Swaps in a minibinder against an Ignicoccus metallophosphoesterase

The target was a metallophosphoesterase from Ignicoccus, or possibly one domain of it.

Target sequence: MKVLHVSDVHCAAEKLKGVLRREEYDLVVATGDFECLSVVHALEEAKAPVLAVTGNLDDPEIADLLEELGYSVENKVREVNGKRFAGLSGQEPRTSAELLMRLEFDVLLSHYPPKGVVDKAWNGAHIGLVEVRKLVEEKSPEFVHCGHVHEARGWDALGQTLVVNPGPLKWGYYALVDYENKTVDFKRA

Starting binder sequence: RKFEYEFETKEEFEDSPRSFLTMLKLNGFDEELLEDFKKNSKYYRDKFFKNEEEFNKYLEEILKKIR

Backbone model:
């Protein structure tokens, strides 16, 4: 399964549309900070199913529209192509992490990276969320799709888990993740 | 101090305080860590902002949004 991972769009709806049109993928994963309803509406142009969580800058109307369109996986599990996807709420991540501890899933969507993994700020500090790290260590999903820390674009492992931060789509960054081969192709539009 | 990432534009740098301050809120506010962040930001503040006052106003606007 080839997954298009976008994050931190920050109202750049035309860039998102461009990426959705030019790439080939079986699933879109969008990991928060849409900020504009036009960005959420741009996801309707996807050529495959869309799964999403909110980020810290997303107002309630963003979350409501993601739910209305059937894209949100916050606090629940959805199966796509034989894999179970769960999402951490960008709005209430601690409460969400506690709920997800009780669920079974293969892939985690979280706007916030696990502390210590693809979360290094420009000044060298690891600014990821401790609750996400604990969740990943306990549940050992195959993949974590995150974002938030723009300068920490990359991938790394946490145990057997592959953690991806694609960088901000606002600056043209995104990633194509091949679940079969466990490879990440970092791209810039 | 050597930086782990070097911003080339003001727009790139402006997003970093949001990420940092959000994580400071989520892990519990610490005024000492906030002041350390401001101090460590001096290089990019001087590079991209008119003065310290403009930068501090920008930080306060972010803090209002995330509180």
């Amino acid at each position: 399964m080839k997954v298009l991972h976008v994050s931190d769009v920050h109202c750049a709806a035309e860039k998102l549309k461009g990426v959705l049109r030019r790439e080939e993928y079986d699933l879109v994963v969008a990991t928060g900070d849409f900020e504009c309803l036009s960005v959420v509406h741009a996801l309707e142009e996807a050529k495959a199913p869309v799964l999403a969580v909110t980020g810290n800058l997303d107002d309630p109307e963003i979350a409501d529209l993601l739910e209305e369109l059937g894209y949100s996986v916050e606090n629940k599990v959805r199966e796509v192509n034989g894999k179970r996807f769960a999402g951490l709420s960008g709005q209430e991540p601690r409460t969400s992490a506690e709920l997800l501890m009780r669920l079974e899933f293969d892939v985690l969507l979280s706007h916030y990276p696990p502390k210590g993994v693809v979360d290094k700020a420009w000044n060298g500090a690891h600014i990821g969320l401790v609750e996400v790290r604990k969740l990943v260590e306990e549940k050992s999903p195959e993949f974590v799709h995150c974002g938030h820390v723009h300068e920490a674009r990359g991938w790394d492992a946490l145990g057997q888990t592959l953690v991806v931060n694609p960088g901000p789509l606002k600056w043209g960054y995104y990633a194509l993740v091949d679940y079969e081969n466990k490879t990440v192709d970092f791209k810039r539009a | 101090r050597k930086f782990e990432y070097e911003f080339e534009t003001k727009e790139e740098f402006e997003d970093s305080p949001r990420s940092f301050l959000t994580m400071l809120k989520l892990n519990g506010f610490d005024e000492e860590l906030l002041e350390d962040f401001k101090k460590n930001s001096k290089y990019y503040r001087d590079k991209f902002f008119k003065n310290e006052e403009e930068f501090n106003k920008y930080l306060e606007e972010i803090l209002k949004k995330i509180r």

All structures and binding effects described here were computed, and none was measured in a laboratory.

Trial 1 swapped E to Q at position 12, in the binder's first helix, where the glutamate lay against target W171. The Q12 form was predicted to grip the target about as tightly as the starting design, which remained the reference. Glutamine kept the W171 contact, suggesting that it did not depend on charge. Binder Y5 also reached target H150, and binder E8 formed a salt bridge with target R188, to no evident benefit.

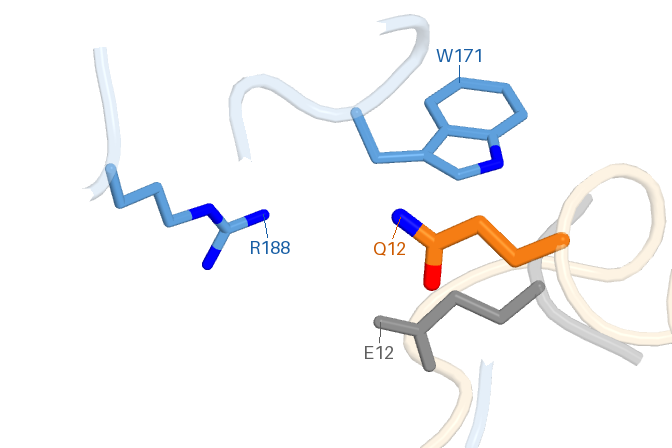
E to Q at binder position 12 with target W171 and R188, showing the old side chain in gray, the new one in orange and target residues in blue. The close-ups each come from a single predicted structure, whose polar contacts are dashed; the text counts only contacts that most of the models share.

Trial 2 combined Y to R at position 5, N to D at position 27 and S to I at position 41. Y5, in the binder's opening loop, rested on target W122 and E151. N27, in the first helix, grazed target R94 and G128 to V130, and S41, in the second, met W122. Bearing these swaps, the binder was predicted to bind less strongly, and the reference stood. The variant had no reliable placement on the target. Removing a ring and adding bulk beside W122 may have spoiled the fit, but no swap could be blamed individually.

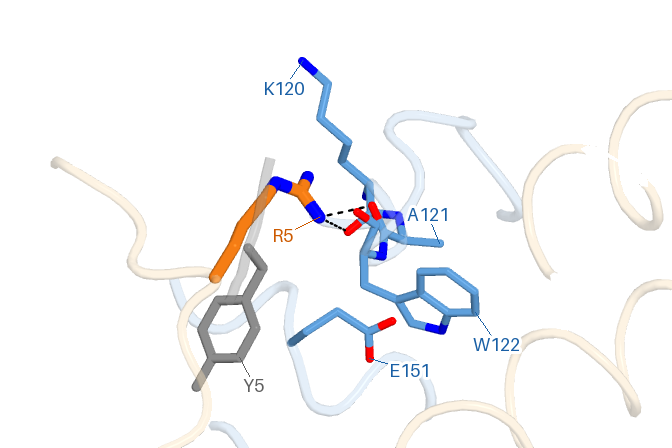
Y to R at binder position 5, with target K120, A121, W122 and E151.

Trial 3 swapped S to G at position 19, in the first helix. The serine sat against target H148 and hydrogen bonded to it through both backbone and side chain. With glycine there, the complex was expected to form less readily, and the swap was dropped. No dependable bound structure emerged. Glycine offers no side chain for packing and tends to loosen helices, and either effect could have mattered.

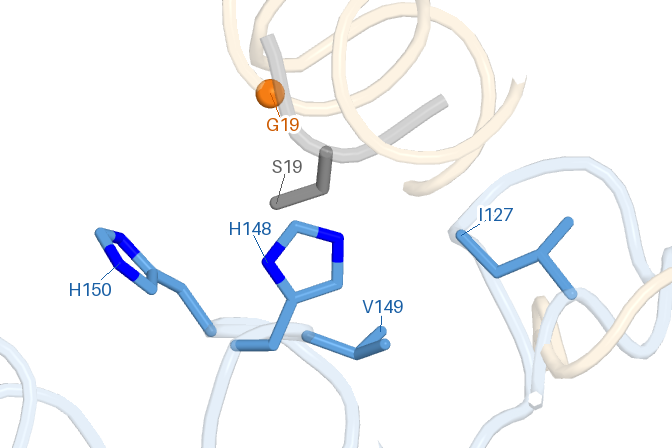
S to G at binder position 19, laid onto the reference's pose, with target I127, H148, V149 and H150.

Trial 4 examined F to I at position 3, E to V at position 4 and D to E at position 36. In the opening loop, F3 touched target W122, while E4 made a salt bridge with target K120 and a backbone hydrogen bond with W122. D36, in the second helix, had no lasting target contact. Predicted binding was diminished, and the reference was kept. The variant's position on the target was uncertain. Valine cannot pair with a lysine's charge, a possible cost that was not tested separately.

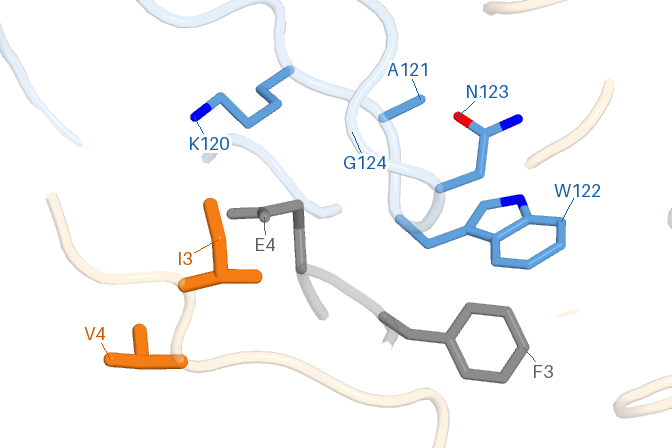
E to V at binder position 4 and F to I at position 3, laid onto the reference's pose, with target K120 through G124.

Trial 5 swapped S to A at position 19, again replacing the serine that bonded to target H148. The A19 form was modelled as gripping about as tightly, so the reference did not change. Alanine lost the side-chain hydrogen bond but kept the backbone one and the packing against H148. Taken with the glycine result, this suggested that the hydroxyl was dispensable, while a side chain that packs and supports the helix was useful.

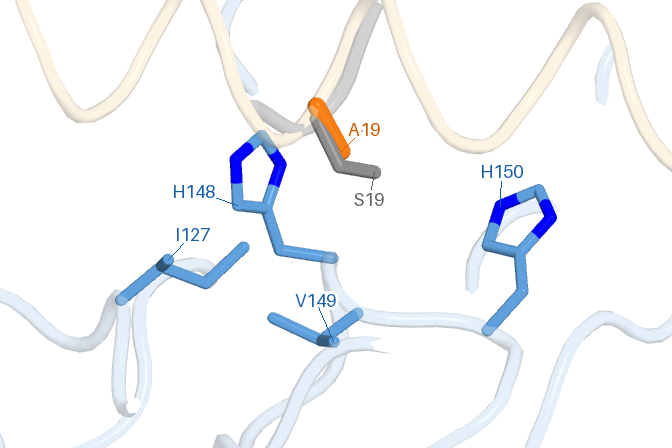
S to A at binder position 19, with target I127, H148, V149 and H150.

Trial 6 swapped N to S at position 40, in the second helix, where the asparagine only brushed target W122. Bearing serine, the binder was predicted to bind more strongly, and it became the reference. S40 made a hydrogen bond to target N123. The shorter side chain probably put its polar group at a better distance from this target loop.

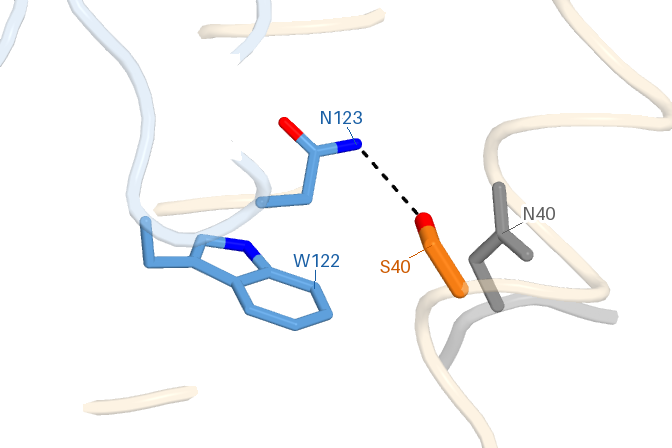
N to S at binder position 40, with target W122 and N123.

Trial 7 swapped F to W at position 20, in the first helix, where the phenyl ring lay on target A125 and I127. After this swap the complex was expected to form less readily, and phenylalanine was retained. The variant could not be placed with confidence. Tryptophan's double ring may have been too broad for the space.

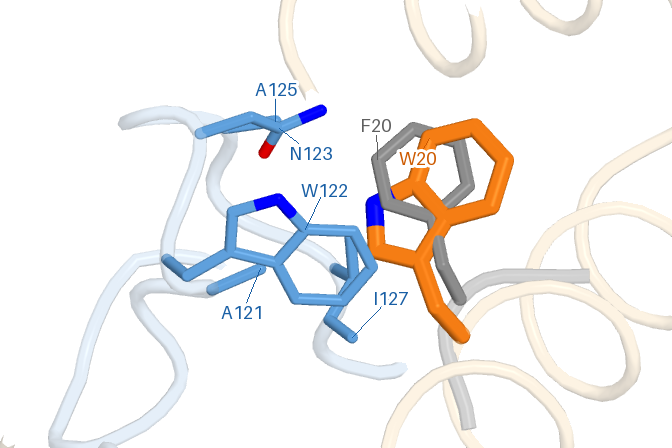
F to W at binder position 20, with target A121, W122, N123, A125 and I127.

Trial 8 examined F to Y at position 20, replacing the same ring on target A125 and I127. Predicted binding was greatly enhanced, and this design became the reference. Tyrosine kept both contacts, added target A121, W122 and N123, and hydrogen bonded to N123. The neighbors shifted too. Binder E4 reached target G124 and binder Y5 gained a backbone hydrogen bond with W122. Binder S16 traded its hydrogen bond to W122 for packing, while binder F13 and S41 left that residue. The site likely suited a single ring with a polar tip, which could reach N123 without tryptophan's width.

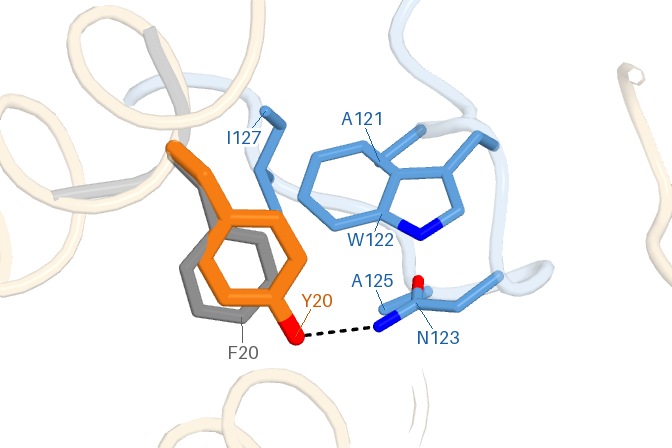
F to Y at binder position 20, with target A121, W122, N123, A125 and I127.

Trial 9 repeated E to Q at position 12 in the current reference, where the glutamate only skimmed target W171. This Q12 form was predicted to grip far less tightly and was set aside. Glutamine did settle against W171, but the binder's opening loop moved. Binder F3 and E4 lost their hold on target W122 and K120, and the first three binder residues instead engaged target R153, W155 and D156. That shift may have been the cost, although the local contacts did not explain why a swap that was neutral in trial 1 would cause it.

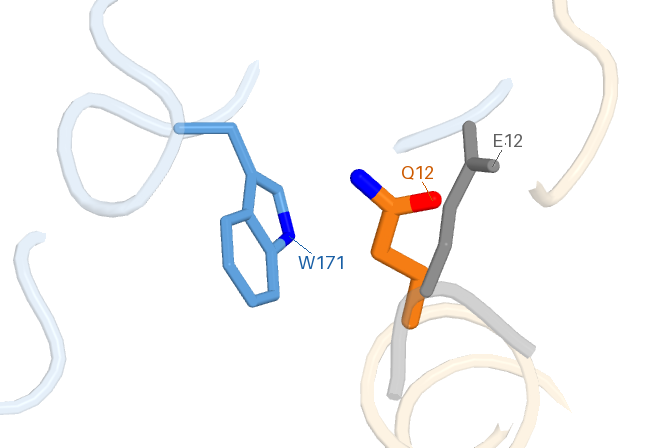
E to Q at binder position 12, with target W171.

Trial 10 combined E to I at position 11, D to A at position 15 and T to N at position 22, all in the first helix. E11 leaned on target W171. D15 touched target H150, made a salt bridge with target K170 and hydrogen bonded to W171. T22 rested on target N56 and H148. Bearing the three swaps, the binder was predicted to bind far less strongly, and the reference stood. No trustworthy arrangement of the complex was found. Removing two acids near K170 was a plausible cause, though the swap at position 22 may have contributed.

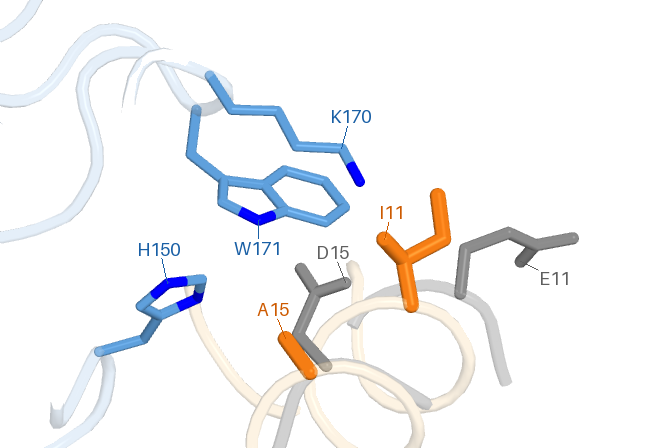
D to A at binder position 15 and E to I at position 11, with target H150, K170 and W171.

Trial 11 swapped L to M at position 33, in the second helix, where leucine lightly touched target K115, A125 and H126. With methionine, the complex was expected to form less readily, and leucine stayed. M33 held no consistent target contact. Several changes from trial 8 were reversed: binder E4 left target G124, binder Y5 and S16 lost their newer contacts with target W122, and binder F13 and S41 returned to it. Leucine may have helped to position the binder around this loop.

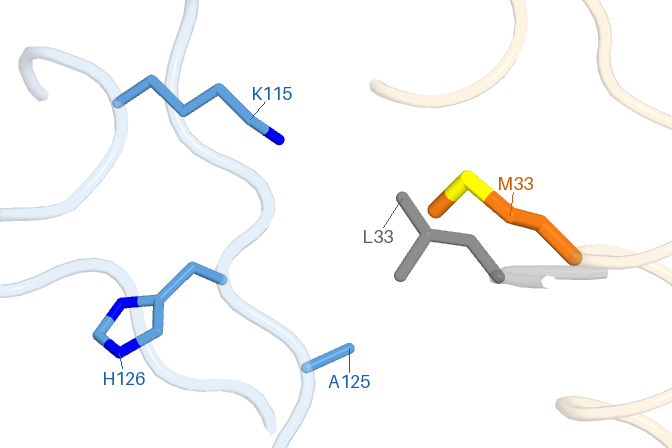
L to M at binder position 33, with target K115, A125 and H126.

Trial 12 examined E to L at position 4, D to S at position 15 and S to E at position 19. E4 contacted target K120, G124 and the W122 backbone, D15 engaged target H150, K170 and W171, and S19 bonded to target H148. Predicted binding was diminished, so none was carried forward. L4 kept K120 and the backbone bond, but S15 retained only a faint touch on H150. E19 spread across H148 to H150 with new hydrogen bonds, yet brought its negative charge close to target E151. Binder S16 lost its bond to E151, and binder Y5 and Y20 each lost a W122 contact. Charge repulsion and the missing K170 salt bridge could both have outweighed the gains.

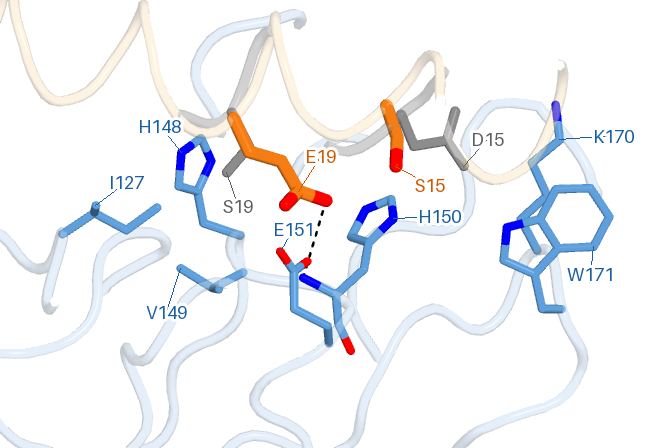
S to E at binder position 19 and D to S at position 15, with target I127, H148 through E151, K170 and W171.

Trial 13 combined F to I at position 3, P to A at position 17 and S to N at position 19. F3 rested on target W122, P17 in the first helix just grazed it, and S19 bonded to target H148. This form was predicted to grip more tightly and became the reference. I3 and A17 made only slight contact with W122, while N19 held on to H148 and added a hydrogen bond to target H150. Binder E12 and F13 gained packing on target W171 and W122 respectively, whereas binder E4 and L26 lost theirs on target K120 and P93. Asparagine reached H150 without glutamate's charge, and replacing proline may have steadied the helix, but the credit could not be divided.

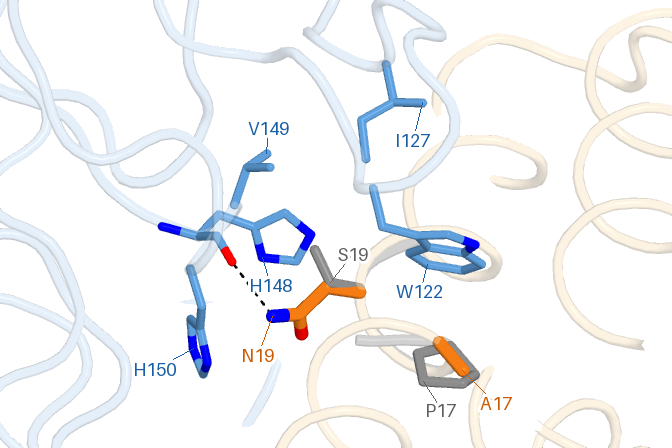
S to N at binder position 19 and P to A at position 17, with target W122, I127, H148, V149 and H150.

Trial 14 swapped T to V at position 22, where threonine lay against target N56 and H148. Bearing valine, the binder was predicted to bind with about the same strength, and threonine was kept. Valine made the same contacts. The two side chains are similar in shape, so fit probably mattered more here than the hydroxyl.

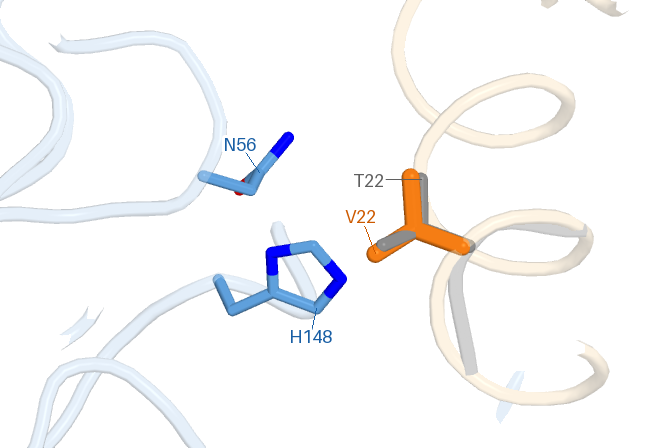
T to V at binder position 22, with target N56 and H148.

Trial 15 combined E to Q at position 12, Y to F at position 44 and I to V at position 62. E12 lay on target W171, Y44 in the second helix met target W122, and I62 in the third had no regular target contact. With these swaps the complex was expected to form more readily, and all three were adopted. Q12 and F44 kept their predecessors' contacts, V62 stayed clear of the target, and binder E4 gained packing on target N123. These small differences did not explain the gain. Glutamine at position 12 had now appeared in neutral, unfavorable and favorable trials, so its effect seemed to depend on the surrounding sequence.

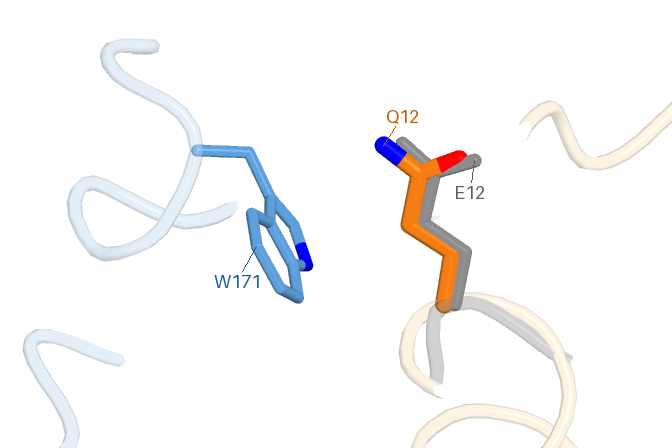
E to Q at binder position 12, with target W171.

The trial 15 design was the best overall, with a confidently modelled interface and far better predicted binding than the start. It carried the swaps from trials 6, 8, 13 and 15.

Final binder sequence: RKIEYEFETKEQFEDSARNYLTMLKLNGFDEELLEDFKKSSKYFRDKFFKNEEEFNKYLEEVLKKIR

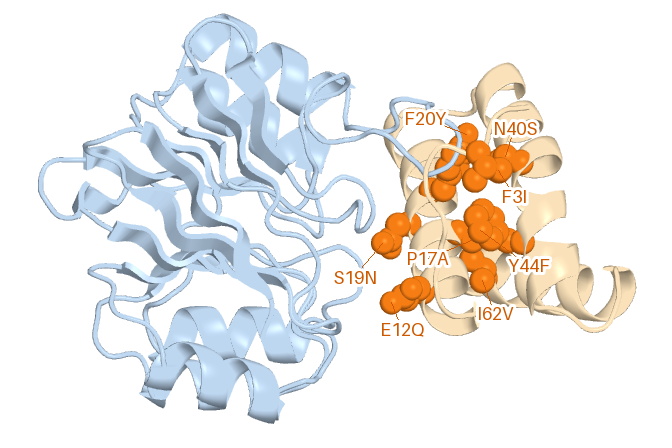
The whole final complex, with the target in pale blue, the binder in pale orange and side chains that differ from the start as orange spheres.

The predictions favored a binder that surrounded target W122 with aromatic side chains, at binder positions 5, 7, 13, 20, 37 and 44, and held its backbone through positions 4 and 5. The clearest preferences were tyrosine at position 20 and serine at position 40, both hydrogen bonding to target N123. Along the first helix, the best design had acids at positions 11 and 15 facing target K170, and a neutral asparagine at position 19 bridging target H148 and H150. Position 22 accepted either threonine or valine. Binder M23, never varied, lay among target Y112, I127 to L129 and H148.

The predictions disfavored glycine at position 19, tryptophan at position 20 and methionine at position 33. Less certainly, since these swaps came in groups, they argued against removing the acids at positions 4 and 15 or placing a negative charge near target E151. They also favored keeping the opening loop on W122, and rechecking even a mild swap whenever the rest of the binder had changed.